# Exploring changes to a minibinder

The target is a bacterial twin-arginine translocation signal domain-containing protein.

Target sequence: MTARRDFLRAAGAGVLALGPLHALAGTPASSSPSPSPEPAMSPNPADGRHDFDFFHGRWTVQNRRLRERLVGSTRWDEFPATLDCRPLLGGLGNIDEYRSPDVHGLTLRLFDPATRQWSDRWASARDGQLGEPALGSFSNGVGHFVGRDTDGGRPVLSRALWKDITPDGFTWEQAASLDEGASWETNWVMHIRRAG

Starting binder sequence: MKLREVLSELLGMDVSDLEMGVNELSDKVAIVALWDDKIEIRVRVFKKGDDEYELDVHVDTNNDGYKEIKIPAVKVKESDLED

Here is the predicted structure of the unmutated complex.
């Protein structure tokens, strides 16, 4: 039988709150020593300080997550979660706490004024380690973050999109790539609404 | 049918009658799925060089007894993937 060029569409999106990106691909690497924090720069109106203003506060989350990523699966799980995000450093940072039935963790985000990018690092309650960063920025109302991950020892890229942003809600999507970004499979979608 | 023969050997089961689909993600990576109403087999195919490919295999069931089985990467030649 000849391998055919039939596409099995990757199922629609499922999104982990960035943390399982680092866990799905095998043994966590030992982190390099964290760089020393740079001294705070004077605020610049175009420096990203307000990029995450929409995200501050408390949220309910409807998750859809692909059961197995990067194998063309069409099987999705749905489950609820909450997020609680607080600004830090006058908006040049933030921290959120994520809680679902089986995952509890936090994400620390910091803006680097030299690169004009955000770093986004997850820590799970299970292991107490701050993970490797995803890096990104906002453009035209969409946040685009990329990090490196592994899947069974194979290198993959992970991408997160922050989109459809309004004061009352937004969508977060995660995708992964086996081919250095040439193609992407969405594996997790969060529909996020402000808790009221 | 060479890919099916390779997979049957690796899995210790006959996969000749499963439905099959291929998703070429790039010139170096493809996903092959084989399935029926009880089982799905997903194979990731990586081109590592001229006439050198690696396969890794994931097996899943369609019932509530979900089980993931991973088989270590197996090196094959292009001829093992054709016809």
């Amino acid at each position: 039988m000849t391998a055919r060029r039939d596409f099995l569409r990757a199922a629609g999106a499922g999104v982990l709150a960035l943390g399982p990106l680092h866990a799905l691909a095998g043994t966590p690497a030992s982190s390099s020593p964290s760089p020393s924090p740079e001294p705070a720069m004077s605020p610049n109106p175009a420096d990203g300080r307000h990029d995450f203003d929409f995200f501050h506060g408390r949220w309910t989350v409807q998750n859809r997550r692909l059961r197995e990523r990067l194998v063309g699966s069409t099987r999705w799980d749905e489950f609820p979660a909450t997020l609680d995000c607080r600004p830090l450093l006058g908006g040049l940072g933030n921290i959120d706490e994520y809680r679902s039935p089986d995952v509890h963790g936090l994400t620390l985000r910091l803006f680097d004024p030299a690169t004009r990018q955000w770093s986004d690092r997850w820590a799970s309650a299970r292991d107490g380690q701050l993970g490797e960063p995803a890096l990104g920025s906002f453009s035209n109302g969409v946040g685009h973050f990329v990090g490196r991950d592994t899947d069974g020892g194979r290198p993959v890229l992970s991408r997160a999109l922050w989109k459809d942003i309004t004061p009352d809600g937004f969508t977060w999507e995660q995708a992964a790539s086996l081919d250095e970004g040439a193609s992407w499979e969405t594996n997790w979608v969060m529909h996020i609404r402000r808790a009221g | 049918m060479k890919l099916r023969e390779v997979l049957s050997e690796l899995l210790g089961m006959d996969v000749s009658d499963l439905e099959m689909g291929v998703n070429e993600l790039s010139d170096k990576v493809a996903i092959v799925a084989l399935w029926d109403d009880k089982i799905e087999i997903r194979v990731r195919v990586f081109k590592k060089g001229d006439d050198e490919y690696e396969l890794d295999v994931h097996v899943d069931t369609n019932n509530d007894g979900y089980k993931e089985i991973k088989i270590p990467a197996v090196k094959v030649k292009e001829s093992d993937l054709e016809d």

All structures and binding effects here are computed rather than measured, so they may be mistaken.

## Mutant 1

If p.Arg44Ile were the only difference from the starting binder, would binding remain the same?

No, it is predicted to decrease, so the starting binder remains the current lead. Its Arg44, on strand 3, forms a salt bridge with target Asp151, despite lying near the target's positive Arg154. Isoleucine cannot form that bridge, and the mutant has no reliable placement.

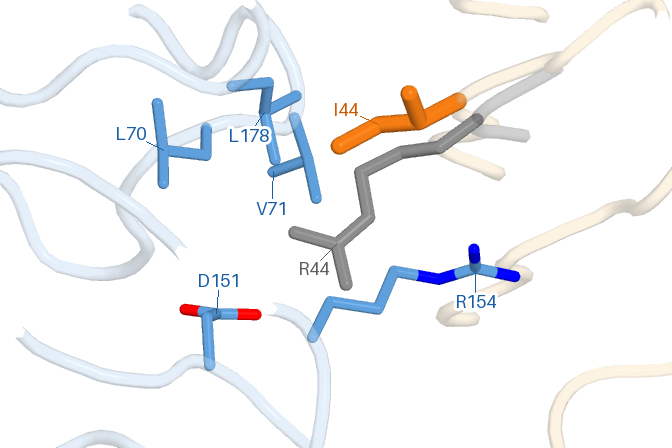
Binder p.Arg44Ile on the earlier pose, with the old side chain gray, the new one orange, and target residues, including Asp151 and Arg154, blue. The close-ups each come from a single predicted structure, whose polar contacts are dashed; some don't hold up in repeat predictions, and the text doesn't count them.

## Mutant 2

How does p.Met20Tyr/p.Glu24Asp/p.Asp56Tyr fare against the current lead?

It fares far worse in the prediction, with no clear binding position. Binder Met20 and Glu24, on strand 1, make no consistent target contact, while Asp56, on strand 4, pairs with target Arg154. Losing that salt bridge is a plausible cause, but the three effects cannot be separated.

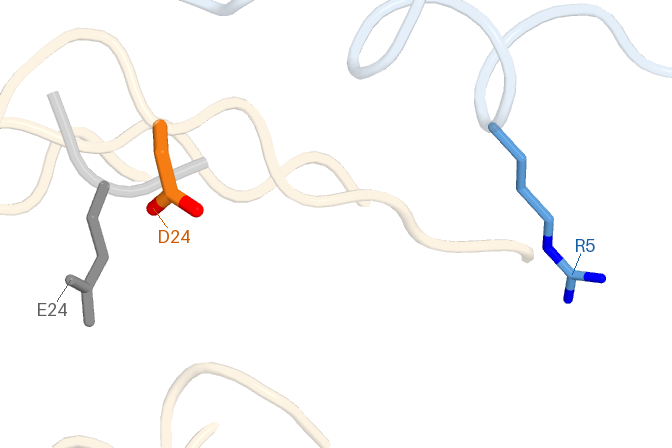
Binder p.Glu24Asp with target Arg5.

## Mutant 3

How would you rate the effect of p.Asp56Lys on binding?

Very harmful, according to the prediction. Lysine puts a positive charge where binder Asp56 attracts target Arg154. Attraction probably becomes repulsion, and no dependable complex emerges.

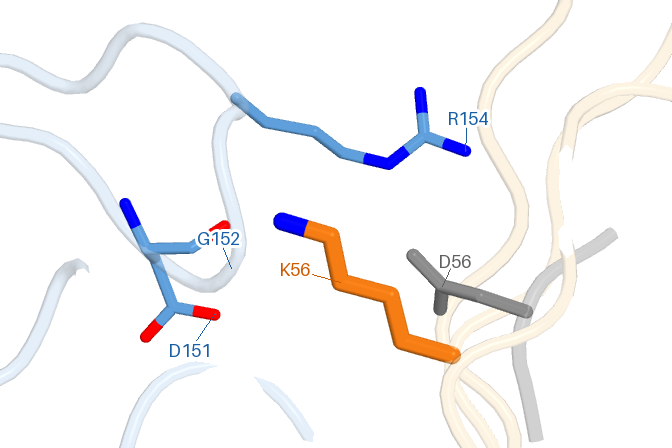
Binder p.Asp56Lys on the earlier pose, with target Asp151, Gly152 and Arg154.

## Mutant 4

Would p.Arg44Phe bind any differently from the current lead?

No, predicted binding is essentially the same, and the change is not kept. The bridge to target Asp151 disappears, but the binder sits differently, resting its new ring against target His144 and Val146. These contacts may compensate in a way that isoleucine cannot.

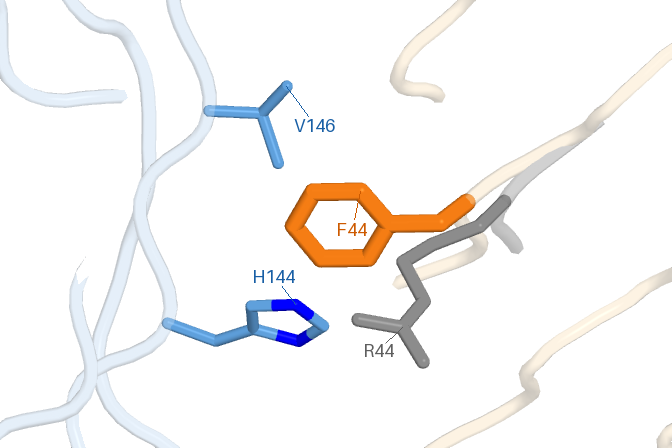
Binder p.Arg44Phe, with the old binder overlaid on the new pose, beside target His144 and Val146.

## Mutant 5

True or false: p.Val22Ser would outperform the current lead?

True, it is predicted to bind better and becomes the current lead. The binder shifts, but its residue 22, on strand 1, only grazes target Leu8, whether as valine or as the smaller, polar serine. The contacts do not explain the gain.

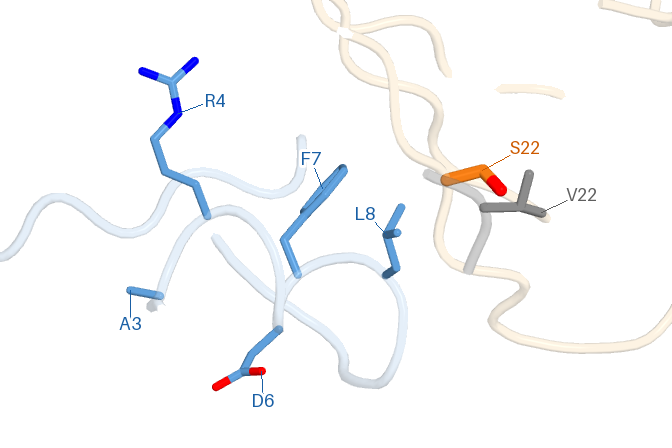
Binder p.Val22Ser with target residues including Phe7 and Leu8.

## Mutant 6

If p.Asp56Val alone were applied to the current lead, would binding stay the same?

No, it is expected to fall sharply. Binder Asp56 both lies against target Arg154 and balances its charge. Valine is similar in size but neutral, and leaves the pose uncertain. Together with the lysine result, this suggests that the negative charge matters.

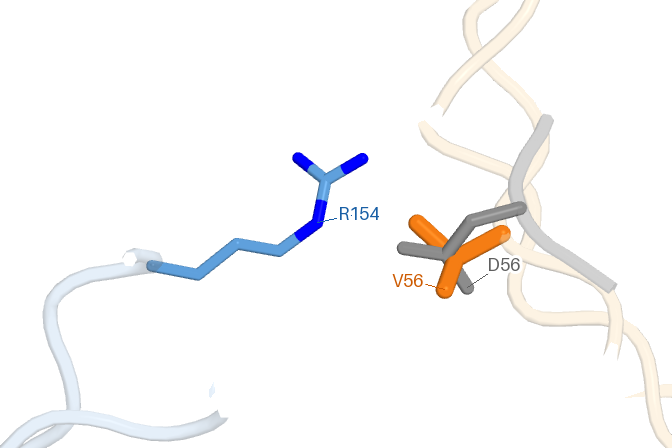
Binder p.Asp56Val on the earlier pose, with target Arg154.

## Mutant 7

How does p.Asp60Gly compare with the current lead?

Its modelled binding is much worse, with no settled pose. Binder Asp60, on strand 4, forms a salt bridge with target Arg75. Glycine removes the side chain and may also loosen the strand, so either effect could contribute.

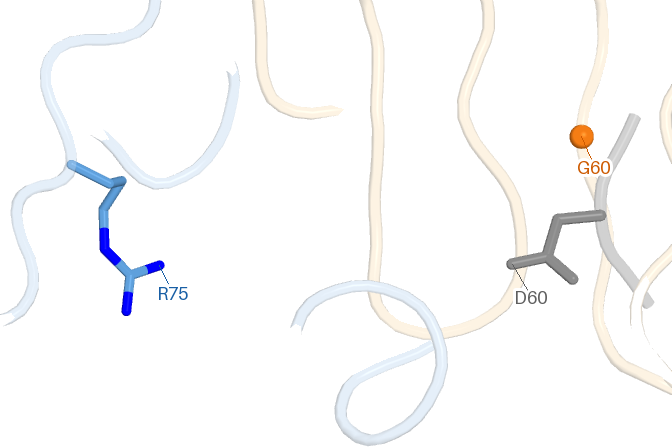
Binder p.Asp60Gly with target Arg75.

## Mutant 8

How does p.Phe46Glu rate as a change to the binder?

Strongly harmful to predicted binding. Binder Phe46, on strand 3, nestles against target Arg154 and Leu178. Glutamate could in principle attract the arginine, but it probably cannot replace the ring's broad nonpolar surface, and no convincing fit appears.

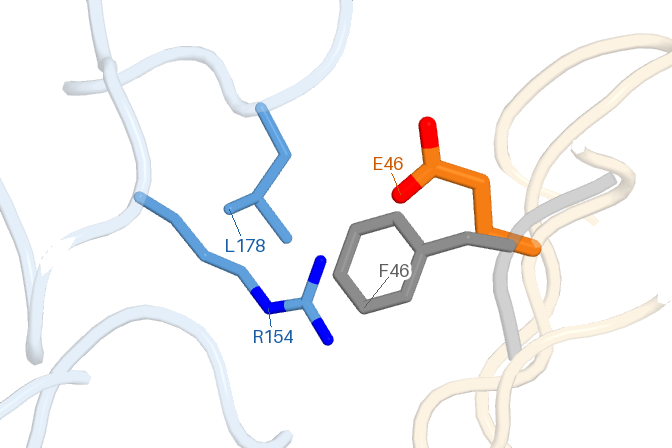
Binder p.Phe46Glu on the earlier pose, with target Arg154 and Leu178.

## Mutant 9

Would p.Ile31Thr alter how strongly the current lead binds?

Yes, it is predicted to bind far more weakly, and its position becomes unclear. Binder Ile31, on strand 2, fits against target Phe7 and Val71. Threonine is smaller and carries a hydroxyl, which likely suits this hydrophobic patch poorly.

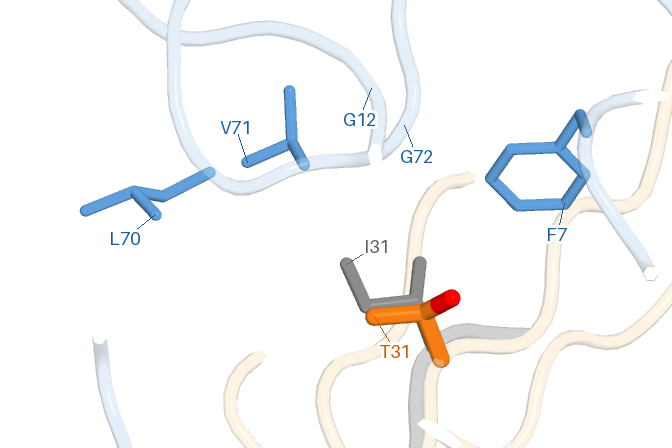
Binder p.Ile31Thr on the earlier pose, with target residues including Phe7 and Val71.

## Mutant 10

True or false: p.Phe46Leu would bind better than the current lead?

False, it is predicted to fall far behind, with no trustworthy pose. Leucine keeps the position hydrophobic but lacks the flat ring that meets target Arg154 and Leu178. Since glutamate also does badly, aromatic shape appears important here.

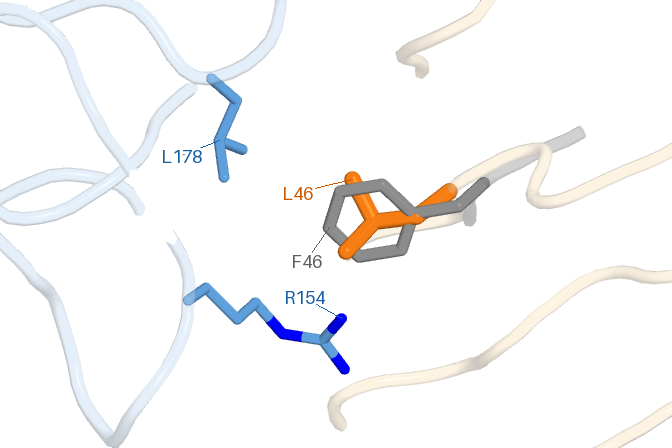
Binder p.Phe46Leu with target Arg154 and Leu178.

## Mutant 11

With p.Ala33Phe as the only difference from the current lead, would binding hold steady?

No, computed binding drops steeply. Binder Ala33, on strand 2, sits against target Phe7. A bulky ring probably crowds a space suited to a methyl group, though the mutant cannot be placed well enough to confirm a clash.

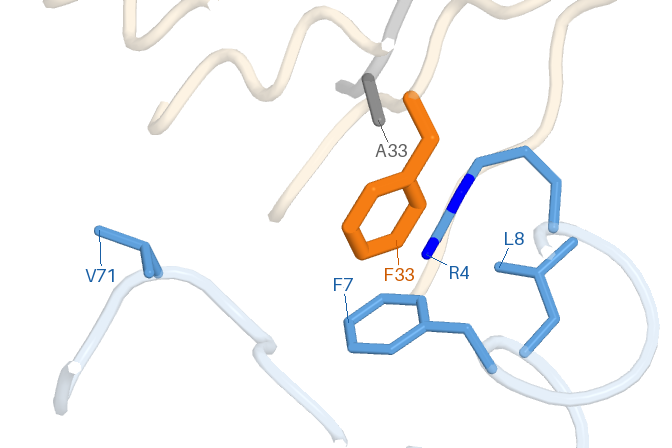
Binder p.Ala33Phe with target Arg4, Phe7, Leu8 and Val71.

## Mutant 12

How does p.Arg42Tyr fare beside the current lead?

It is predicted to fare worse. Binder Arg42, on strand 3, forms a salt bridge with target Glu68 and touches target Val71 and Ser73. Tyrosine keeps only the Val71 contact. As the pose shifts, binder His58 also parts from target Val71, and binder Asp60 from target Arg75.

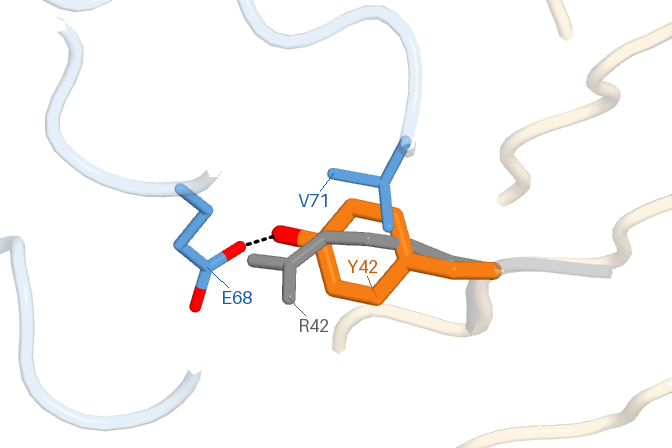
Binder p.Arg42Tyr, with the old binder overlaid on the new pose, beside target Glu68 and Val71.

## Mutant 13

How would you judge the effect of p.Arg42Phe on binding?

Harmful, the prediction suggests. The binder again shifts, and the ring touches target Val71 without retaining the Glu68 and Ser73 contacts. Both aromatic results suggest that this target loop favors arginine's charge and flexible reach.

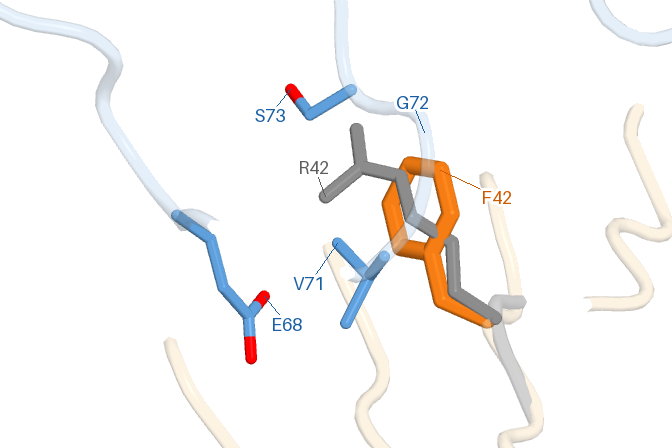
Binder p.Arg42Phe, with the old binder overlaid on the new pose, beside target Glu68, Val71, Gly72 and Ser73.

## Mutant 14

Would p.Glu40Asp bind the target any differently from the current lead?

Yes, it is predicted to bind far more strongly and becomes the current lead. Binder Glu40, on strand 3, forms a salt bridge with target Arg4, whereas the shorter aspartate has no lasting target contact. The binder repositions, its Asn63 gaining a backbone hydrogen bond to target Arg75 and its Tyr66 settling against target Val71. The benefit may therefore be indirect, with the shorter side chain allowing a better fit elsewhere.

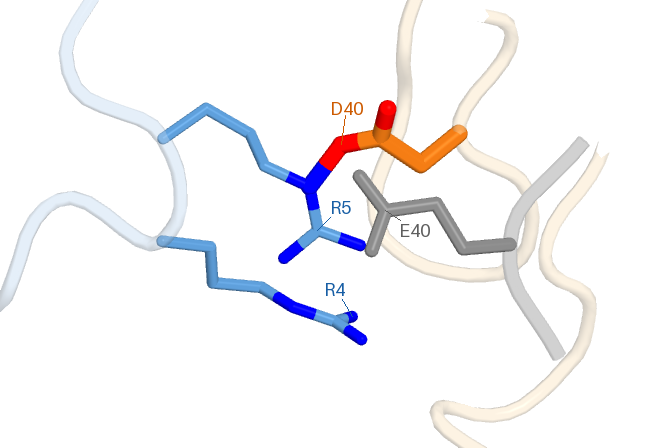
Binder p.Glu40Asp with target Arg4 and Arg5.

## Mutant 15

True or false: p.Lys28Met would outperform the current lead?

False, it is expected to underperform by a wide margin, with no well-defined placement. Methionine removes a charge from a binder loop, but Lys28 has no regular partner on the target, so the contacts leave this loss unexplained.

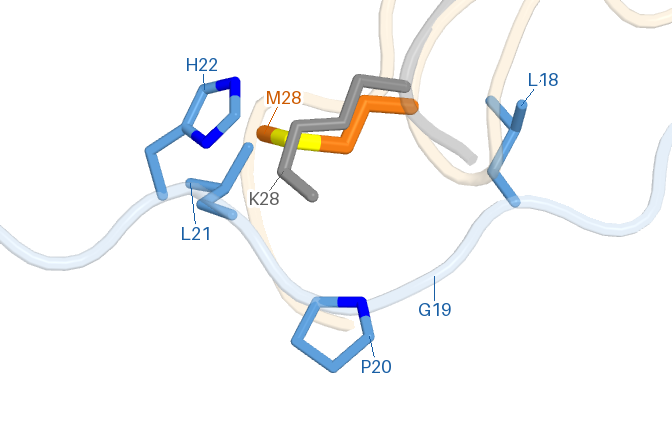
Binder p.Lys28Met on the earlier pose, with target Leu18 through His22.

## Mutant 16

If p.Ser22Val/p.Lys67Phe/p.Ala73Gly were applied to the current lead, would binding remain the same?

No, it is predicted to increase, and all three changes enter the current lead. Binder Ser22 shares a backbone hydrogen bond with target Leu8, while the restored valine only brushes target Phe7. Binder Lys67 and Ala73 have no consistent target contacts. Their replacements differ: Phe67, in a loop, lies against target Glu68 and Val71 and makes a backbone hydrogen bond to that glutamate, while Gly73, on strand 5, skims target Arg154.

In the shifted pose, binder Arg44 hydrogen-bonds to the backbone of target Asp151, and binder Asp64 gains a backbone hydrogen bond to target Arg67. Binder Tyr66 moves from target Glu68 and Val71 to Arg67. Binder Asp60 loses its bridge to target Arg75, so that bridge appears dispensable here. The new ring may help, but no single change can be credited.

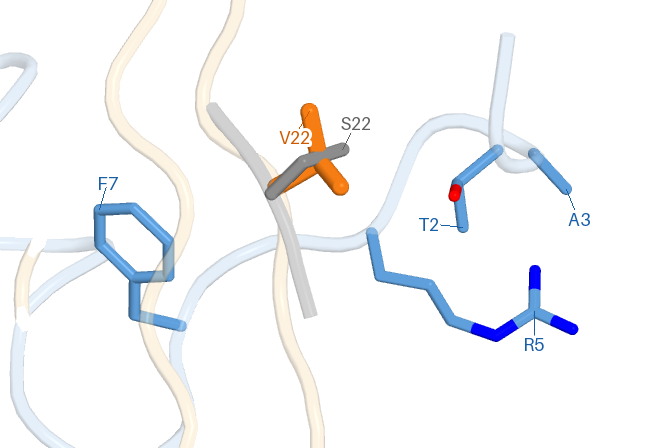
Binder p.Ser22Val, with the old binder overlaid on the new pose, beside target Thr2, Ala3, Arg5 and Phe7.

## Mutant 17

Briefly, how does p.Asn23Lys fare against the current lead?

About equally in predicted binding, and it is not kept. Binder Asn23, on strand 1, rests against target Phe7, which lysine hardly reaches. The pose also shifts, separating binder Arg44 from the like-charged target Arg154. Reduced repulsion may offset the lost packing.

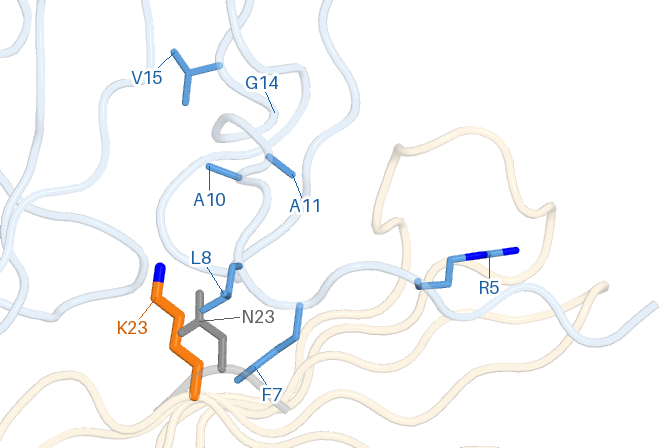
Binder p.Asn23Lys with target residues including Phe7 and Leu8.

## What this target wants from a binder

The best design overall is mutant 16, which differs from the start by p.Glu40Asp/p.Lys67Phe/p.Ala73Gly. It is predicted to bind far better than the starting binder, with a confidently modelled interface.

Final sequence: MKLREVLSELLGMDVSDLEMGVNELSDKVAIVALWDDKIDIRVRVFKKGDDEYELDVHVDTNNDGYFEIKIPGVKVKESDLED

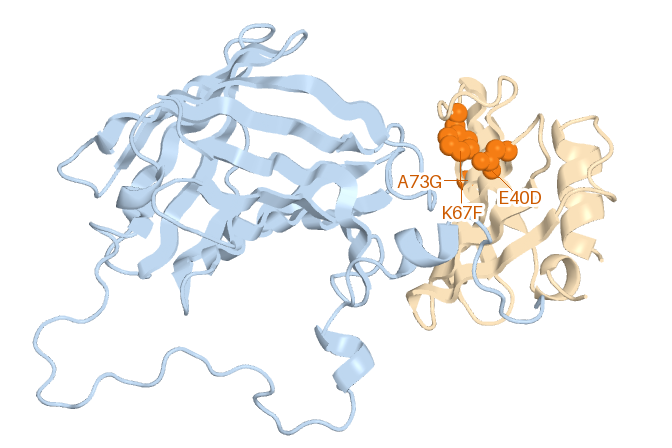
The final complex, with the target pale blue, the binder pale orange, and side chains that differ from the start as orange spheres.

The predictions favor a binder sheet that combines matched charges with close nonpolar packing. Target Arg154 pairs with the binder's acidic Glu54 and Asp56, while an aromatic ring at binder position 46 covers both that arginine and target Leu178. The target's Phe7 and Val71 patch favors a hydrophobic side chain at binder position 31 and a small one at 33.

Arginine suits binder position 42, where it finally hydrogen-bonds to the backbone of target Val71 and Gly72. It also suits position 44, opposite target Asp151, although phenylalanine ties in another pose. Aspartate is preferred to glutamate at binder position 40, and the binder loop from Asn63 to Phe67 adds hydrogen bonds and aromatic packing around target Arg67, Glu68, Val71 and Arg75.

In the binder, the predictions argue against removing the acid at 56 or the ring at 46, and against threonine at 31, bulk at 33, aromatics at 42, isoleucine at 44, glycine at 60 and methionine at 28.